A binder for asL2, the xenovulene A biosynthesis cluster protein from Sordariomycetes, faces a chemically mixed site. A helical stretch presents greasy side chains among acidic and basic ones, with a proline-rich loop nearby. The problem is to cover the nonpolar surface while leaving the charged groups either a partner or access to water.

The target sequence is: MAAPSLESNWLVQIPNQSGSHVAQARKDSFAEHMSYNKTHIEAGRMVLAGPLVEALPQDGQPPVITGSIMVWKATAGEREMLDKWLSDNPFATSGVWDLTKMECTPFLCGVRKGL

The starting binder, an 80-residue miniprotein, is: EKSFYERVVKEFFNGGDYEKALEILLKELRRTRKAASESDNEEDERRYEDAKFWFRWFLWEAYYEGYPNADEIYREVLRQ

Modelled complex:
């Protein structure tokens, strides 16, 4: 008989680099970033993703984006592979993300609903 | 190499015509929505999901970058 189990996940938070180059780097790499992410989304590995913001948006003002937040389906034994996938991301290779400030937090996911 | 969507989005953010890119993406969204609604085909559903993914993120990025009318279009699409 099968027992229910929670899903092994990593919560990944990556601040953007500081500096005036970031806005242009983000614009220049946006299409590639989304295409890269879509590959991992379709593989079932990236199960939540979006921008981190300074504050949730209010009427008429776009938010100030400060980084990215993601949830990855991966076990403890897969952490090195996750690090490789994150470092291969166009936001990493183009200088948008500051990987030196990345935080990865393991958790067990019991509930996740789609948009 | 590059998908249809990646090429459309990249080309127009590199100084291309934002309204033309939006027109292309919206036309594809409507076409795939209609096809998925009229069939049991998993491929048609996948194509619709792809179109929604790219349209949502293109429009979000356009809104963030301050392109004209992006806020209004964003609200209209989400309402539907």
């Amino acid at each position: 008989m099968a027992a229910p189990s929670l899903e092994s996940n990593w919560l990944v938070q990556i601040p953007n680099q500081s500096g005036s180059h970031v806005a242009q780097a983000r614009k220049d790499s946006f299409a590639e970033h989304m295409s890269y992410n879509k590959t991992h989304i379709e593989a079932g590995r990236m199960v939540l993703a979006g921008p981190l913001v300074e504050a949730l948006p209010q009427d008429g003002q776009p938010p100030v984006i400060t980084g990215s937040i993601m949830v990855w389906k991966a076990t403890a034994g897969e952490r090195e592979m996750l690090d490789k996938w994150l470092s291969d991301n166009p936001f990493a290779t183009s200088g948008v993300w500051d990987l030196t400030k990345m935080e990865c937090t393991p958790f067990l996911c019991g509930v996740r609903k789609g948009l | 190499e590059k998908s249809f969507y990646e090429r459309v989005v990249k080309e127009f953010f590199n100084g291309g015509d934002y309204e033309k890119a939006l027109e292309i993406l919206l036309k594809e969204l409507r076409r795939t929505r209609k096809a998925a609604s009229e069939s049991d085909n998993e491929e048609d559903e996948r194509r619709y999901e792809d179109a929604k993914f790219w349209f949502r993120w293109f429009l979000w990025e356009a809104y963030y970058e301050g392109y004209p009318n992006a806020d209004e279009i964003y609200r209209e699409v989400l309402r539907q």

All structures and effects on binding here come from computation, so they are presumably reasonable guesses, but none is a measurement.

The binder starts with two helices at the interface. From helix 1, Glu6, Val9 and Lys10 meet the target between Asp28 and Ser35. From helix 3, Phe53, Trp54 and Trp57 gather around target Met34, flanked by salt bridges from binder Asp50 to target Lys38 and from binder Glu61 to target Arg26. The binder's Tyr63 reaches the proline-rich loop, and its Tyr64 touches target Ile65. This design is the current lead until a mutant outperforms it.

## Mutant 1: R56W/E61T

One would expect R56W/E61T to bind more weakly than the current lead. At binder position 61, threonine still touches target Phe30 but gives up the salt bridge to Arg26, a plausible cost. Binder Arg56 only grazes target Leu115, and its tryptophan replacement finds no steady partner. Neither mutation is kept.

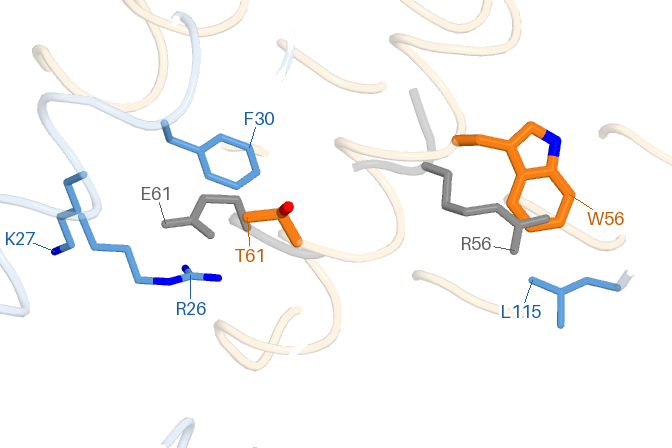
E61T and R56W near target Arg26, Lys27, Phe30 and Leu115, with old side chains in gray, new ones in orange and target residues in blue. Here and below, any dashes link polar atoms that lie close in one sampled model; the text counts only contacts that most of the models share.

## Mutant 2: D50W/F53W/W54V

The predicted hold of D50W/F53W/W54V is far looser than the current lead's. No reliable pose emerges, so we can only consider what is removed: the salt bridge to target Lys38 and two rings fitted against Met34. Reshaping all three helix 3 positions at once may be more than this patch tolerates.

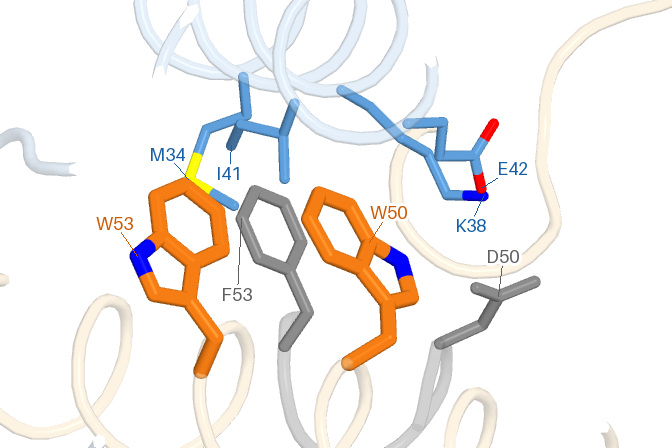
D50W and F53W with target Met34, Lys38, Ile41 and Glu42.

## Mutant 3: K10M/E61K/Y63I

In the model, K10M/E61K/Y63I renders the binder much less sticky, and its placement becomes uncertain. Methionine cannot reproduce binder Lys10's salt bridge to target Glu32 or its hydrogen bond to the Asp28 backbone. Lysine at 61 would face target Arg26 with a like charge, and isoleucine at 63 lacks the ring that lay against the target's prolines. Any of these could contribute.

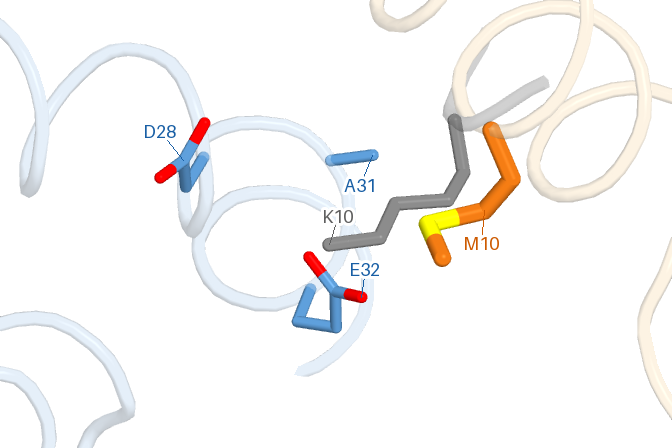
K10M beside target Asp28, Ala31 and Glu32.

## Mutant 4: E19D/W60L

With E19D/W60L, the binder should bind about as strongly as the current lead. Neither position, in helix 2 and helix 3 respectively, touches the target steadily before or after, so even losing a tryptophan goes unnoticed. The lead stays.

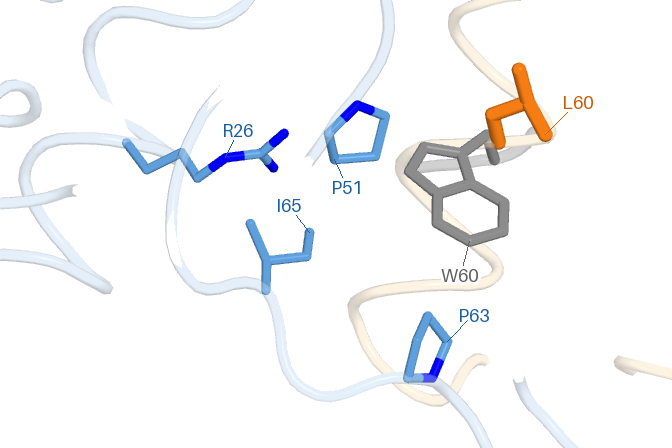
W60L with target Arg26, Pro51, Pro63 and Ile65.

## Mutant 5: E1S/V9L/F55L

E1S/V9L/F55L is likely a wash, and is not adopted. Binder positions 1 and 55 have no lasting contact with the target. At position 9 in helix 1, valine touches target Phe30 and Ala31, whereas leucine here keeps only Ala31, with no evident net penalty.

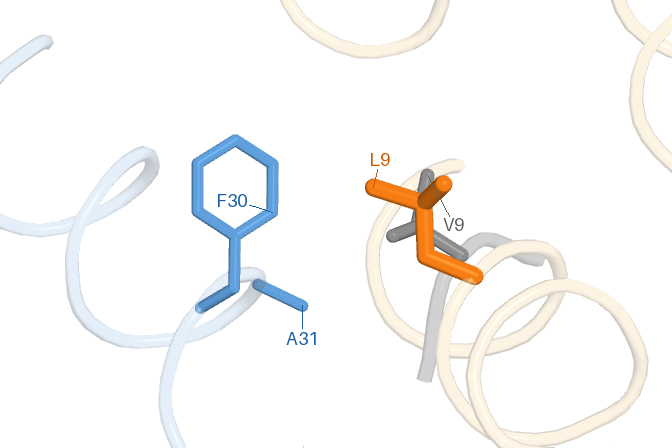
V9L next to target Phe30 and Ala31.

## Mutant 6: K10H/F53W

We would expect K10H/F53W to bind about as tightly as the current lead, which stays. Binder His10 still engages target Glu32, by a hydrogen bond instead of a salt bridge, though the bond to the Asp28 backbone goes. Binder Trp53 covers target Met34 and Lys38 but misses Ile41. Both mutations preserve part of the original chemistry, which may be enough.

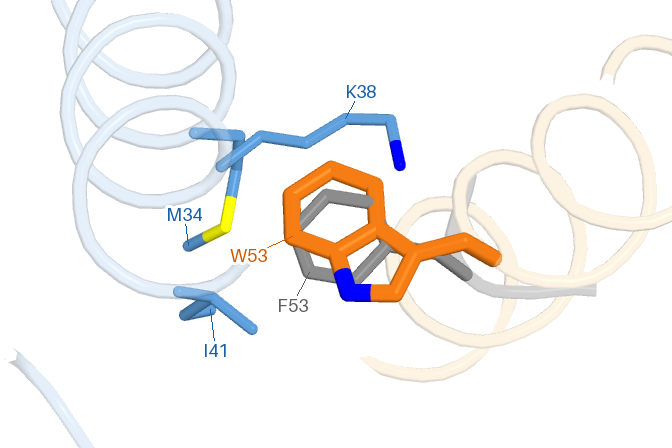
F53W with target Met34, Lys38 and Ile41.

## Mutant 7: R7E/W54F

Judged against the current lead, R7E/W54F has a looser predicted grip. Binder position 7 makes no steady contact with either charge. At 54, the smaller ring keeps target Met34 but trades Ser35 for Lys38, and binder Lys10 loses its hydrogen bond to the target backbone. The indole may fit this stretch of helix better, though a longer-range effect of the charge reversal cannot be excluded.

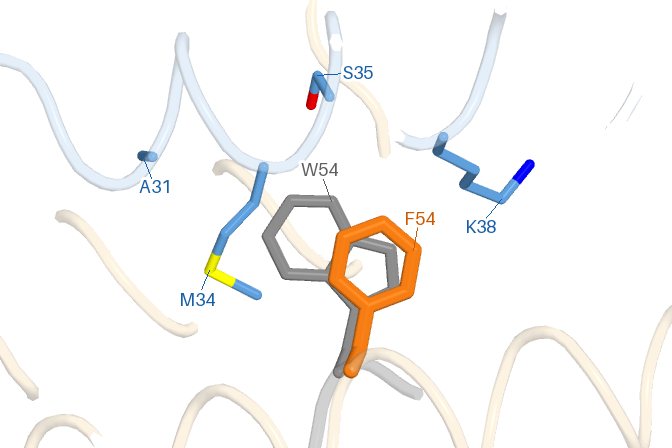
W54F with target Ala31, Met34, Ser35 and Lys38.

## Mutant 8: D50W/F53K

D50W/F53K leaves the modelled binder less sticky. Binder Trp50 sacrifices the salt bridge to target Lys38, but lies against Lys38, Ile41 and Glu42 and hydrogen-bonds to the last. Binder Lys53 merely brushes Ile41, abandoning the phenylalanine's cover of Met34 and Lys38. Binder Arg46 gains a salt bridge to target Glu42, while also approaching the like-charged Lys38. The new contacts apparently cannot repay the lost ring and ion pair.

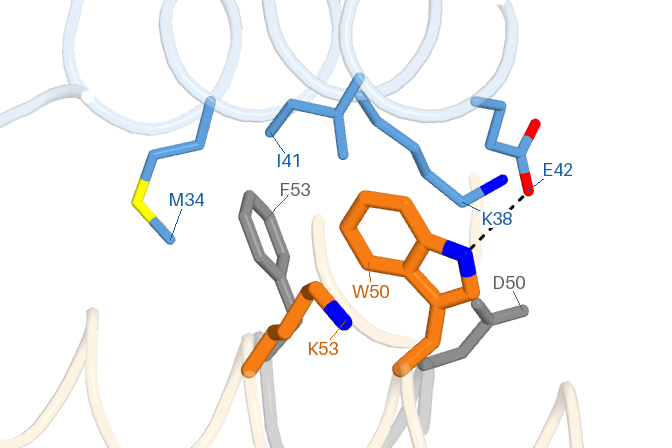
D50W and F53K among target Met34, Lys38, Ile41 and Glu42.

## Mutant 9: K2R/W60Y

Given K2R/W60Y, the binder is predicted to bind about as strongly as before, so the lead is unchanged. Near the binder's N-terminus, Lys2 skims target Glu32 and Arg2 skims Thr39, neither forming a real interaction. Position 60 again has no steady partner.

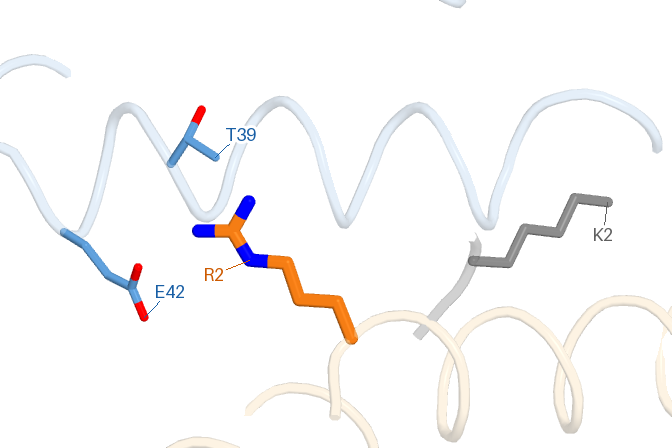
K2R near target Thr39 and Glu42, with the old binder laid onto the new pose.

## Mutant 10: V9L/W54F

V9L/W54F is likely a setback. Binder Leu9 again touches target Ala31 without Phe30, while binder Phe54 loses both Met34 and Ser35 and rests only on Lys38. Since V9L was tolerated in mutant 5, suspicion falls on the smaller ring at 54, although neither mutation is tested alone.

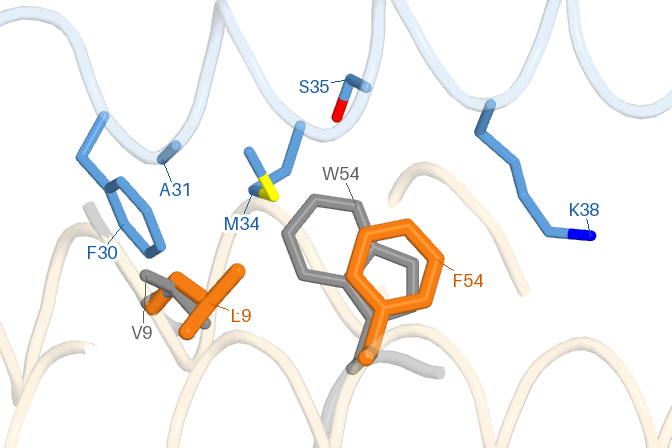
W54F and V9L with target Phe30, Ala31, Met34, Ser35 and Lys38.

## Mutant 11: W57F/E65K

Compared with the current lead, W57F/E65K would be expected to bind more weakly. Binder Trp57 spans target Met34 and the strand residue Pro51, while phenylalanine reaches only Met34. At binder position 65, a positive charge replaces a negative one at the fringe of target Lys27. The contacts cannot tell us which change matters more.

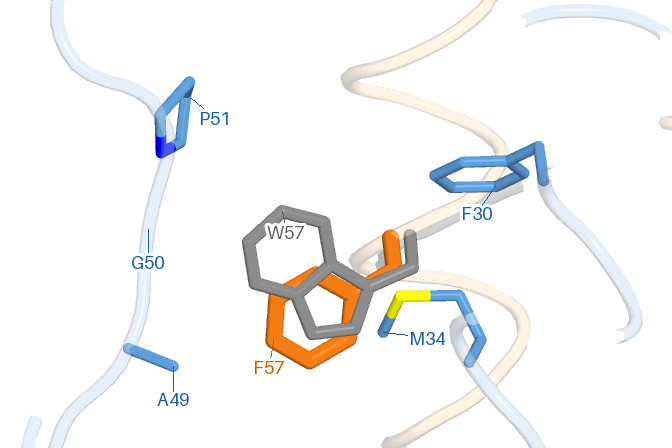
W57F with target Phe30, Met34, Ala49, Gly50 and Pro51.

## Mutant 12: K2Y/W57G

The computed hold of K2Y/W57G is firmer, and it becomes the current lead. The contacts do not readily explain this. Binder Tyr2, like the lysine, hardly reaches target Glu32, and Gly57 gives up the tryptophan's packing, only skirting Phe30 and Met34. Elsewhere, binder Tyr63 gains target Pro57, and binder Glu6 no longer sits close to the like-charged Glu32. Removing the side chain at 57 might let the helix settle differently, but that is conjecture.

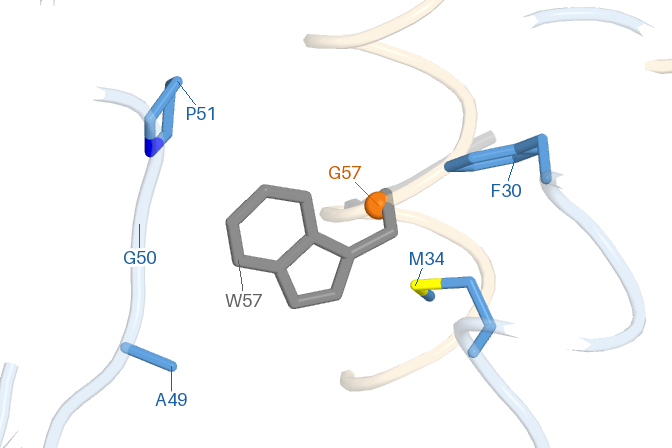
W57G with target Phe30, Met34, Ala49, Gly50 and Pro51.

## Mutant 13: N14V/F53Y/Y63W

N14V/F53Y/Y63W makes the binder stickier in the prediction, and all three mutations are carried forward. Binder Tyr53 retains the contacts with target Met34, Lys38 and Ile41 and adds a hydrogen bond to the Met34 backbone. Binder Trp63 loses the hydrogen bond to the target's Gln61 backbone but spreads across Pro57, Gln61, Pro62 and Pro63; proline rings are good partners for a broad aromatic face. Position 14 remains marginal, near target Lys27 and Asp28. Both aromatic changes are plausible contributors.

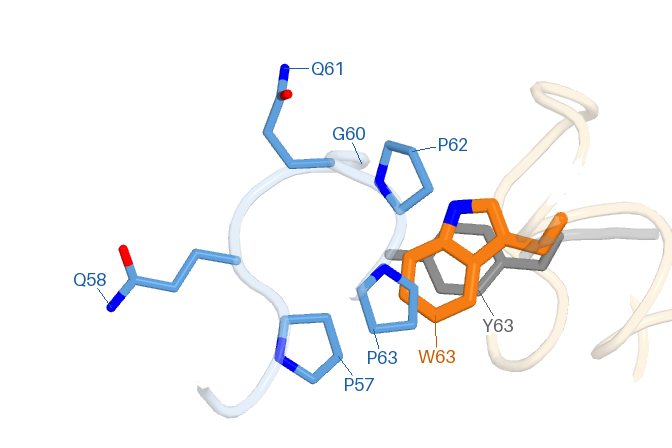
Y63W against target Pro57, Gln58, Gly60, Gln61, Pro62 and Pro63.

## Mutant 14: E6D/E61R

Altered by E6D/E61R, the binder should bind far less strongly, and no trustworthy pose is found. Arginine at 61 would replace the salt bridge to target Arg26 with repulsion. Aspartate at 6 may be too short to maintain the hydrogen bond to target Ser35. This is the third mutant to lose Glu61 and fare worse, though always alongside other changes.

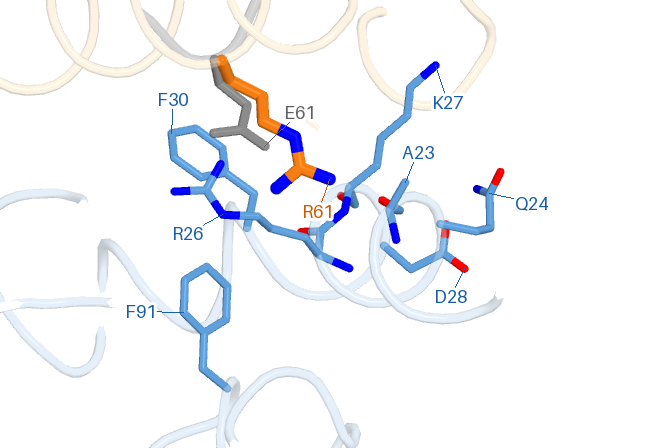
E61R near target Arg26, Lys27 and Phe30, with the mutant laid onto the earlier design's pose.

## Mutant 15: W54F/F58S/E72K

W54F/F58S/E72K probably makes little difference, and the lead stands. Binder Phe54 loses target Ala31, but this time keeps both Met34 and Ser35 and adds Lys38, which may be why it is tolerated. Position 58 stays peripheral and position 72, in helix 4, makes no steady contact. Binder Tyr2, which in the current lead hydrogen-bonds to target Glu32, shifts to Lys38.

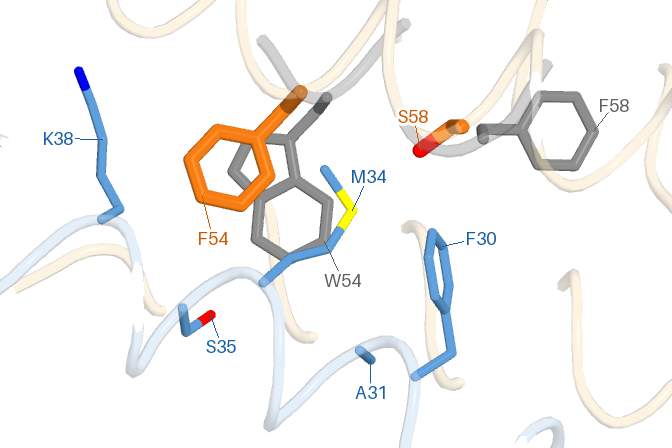
W54F and F58S with target Phe30, Ala31, Met34, Ser35 and Lys38.

## Mutant 16: V9L/G16D

One would expect V9L/G16D to bind more tightly, and it takes over as the current lead. Asp16, in the loop after the binder's first helix, forms a salt bridge to target Lys27 where glycine offered nothing, and binder Glu65 now pairs with that lysine too. Leu9 reaches target Phe30 as well as Ala31, whereas the outgoing lead's valine touches only Ala31. V9L brought no gain in earlier mutants, which hints at the new charge pairing, but the background has also changed.

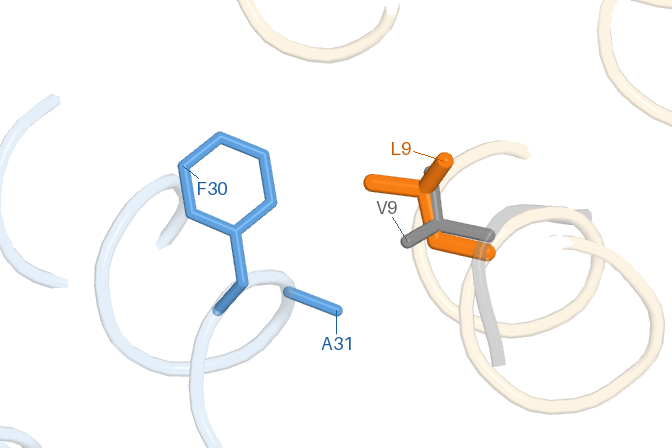
V9L beside target Phe30 and Ala31.

## Mutant 17: S37E/E49D

Against the current lead, the predicted hold of S37E/E49D is neither firmer nor looser, and it is set aside. These binder positions, in helices 2 and 3, lack steady target contacts in either form, so the added charge has no partner across the interface.

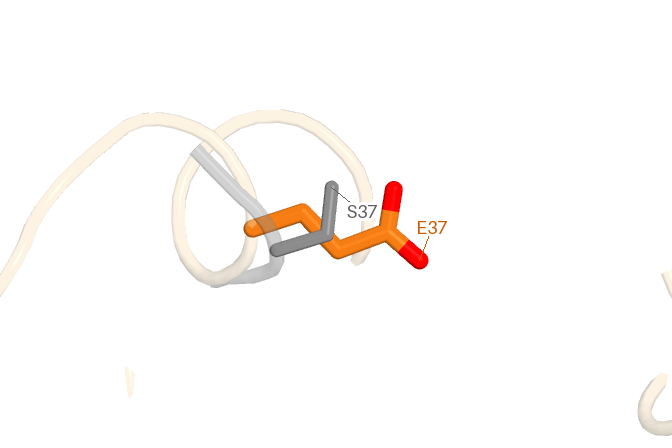
S37E, with no target residue close enough to be drawn.

## Mutant 18: E42P/W54F/W60E

E42P/W54F/W60E renders the binder less sticky in the model. Binder Phe54 keeps only Met34 of the tryptophan's target partners, losing Ala31 and Ser35, and binder Tyr2 loses its hydrogen bond to target Glu32. Positions 42 and 60 make no steady contact, although a proline could disturb the binder's helix 3. None of these mutations is kept.

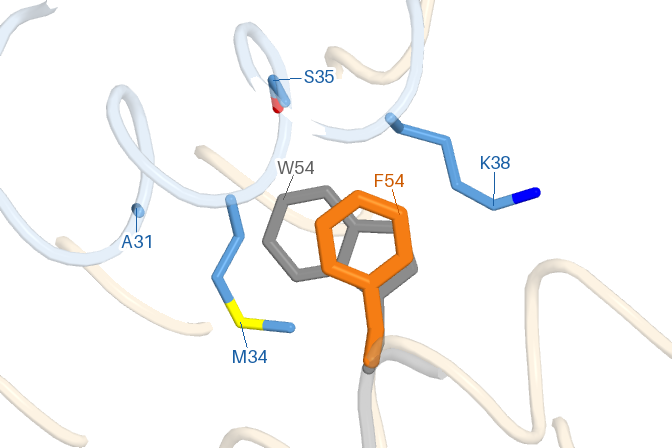
W54F with target Ala31, Met34, Ser35 and Lys38.

## What the target asks of a binder

The best design overall is mutant 16, carrying K2Y/V9L/N14V/G16D/F53Y/W57G/Y63W. It is predicted to bind far better than the start, with a confidently modelled interface.

Its sequence is: EYSFYERVLKEFFVGDDYEKALEILLKELRRTRKAASESDNEEDERRYEDAKYWFRGFLWEAWYEGYPNADEIYREVLRQ

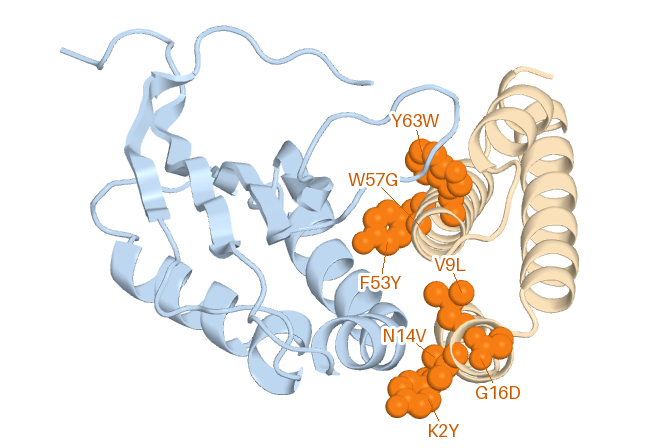
The whole final complex, with the target in pale blue, the binder in pale orange and side chains that differ from the start as orange spheres.

The predictions favor aromatic cover around target Met34. Binder position 53 suits a ring, with tyrosine adding a backbone hydrogen bond, and tryptophan is the safest choice at 54, spanning target Ala31, Met34 and Ser35. Binder Trp63 and Tyr64 extend this cover to the target's prolines and Ile65, while Leu9 and Phe13 meet target Phe30. Bulk is not needed everywhere: the best design has glycine at 57, and position 60 makes no steady contact.

Around this core, the models favor complementary charge. The binder offers Glu61 to target Arg26, Asp16 and Glu65 to Lys27, and Asp50 to Lys38. Target Glu32 takes polar partners from binder Lys10 and Tyr2, and target Ser35 a hydrogen bond from binder Glu6.

The changes to avoid are those that recur in mutants predicted to be weaker: removing the acid at 61, especially for a positive charge, shrinking the ring at 54, and replacing the acid at 50 while also altering 53. Because the mutations always come in groups, each of these preferences remains an inference.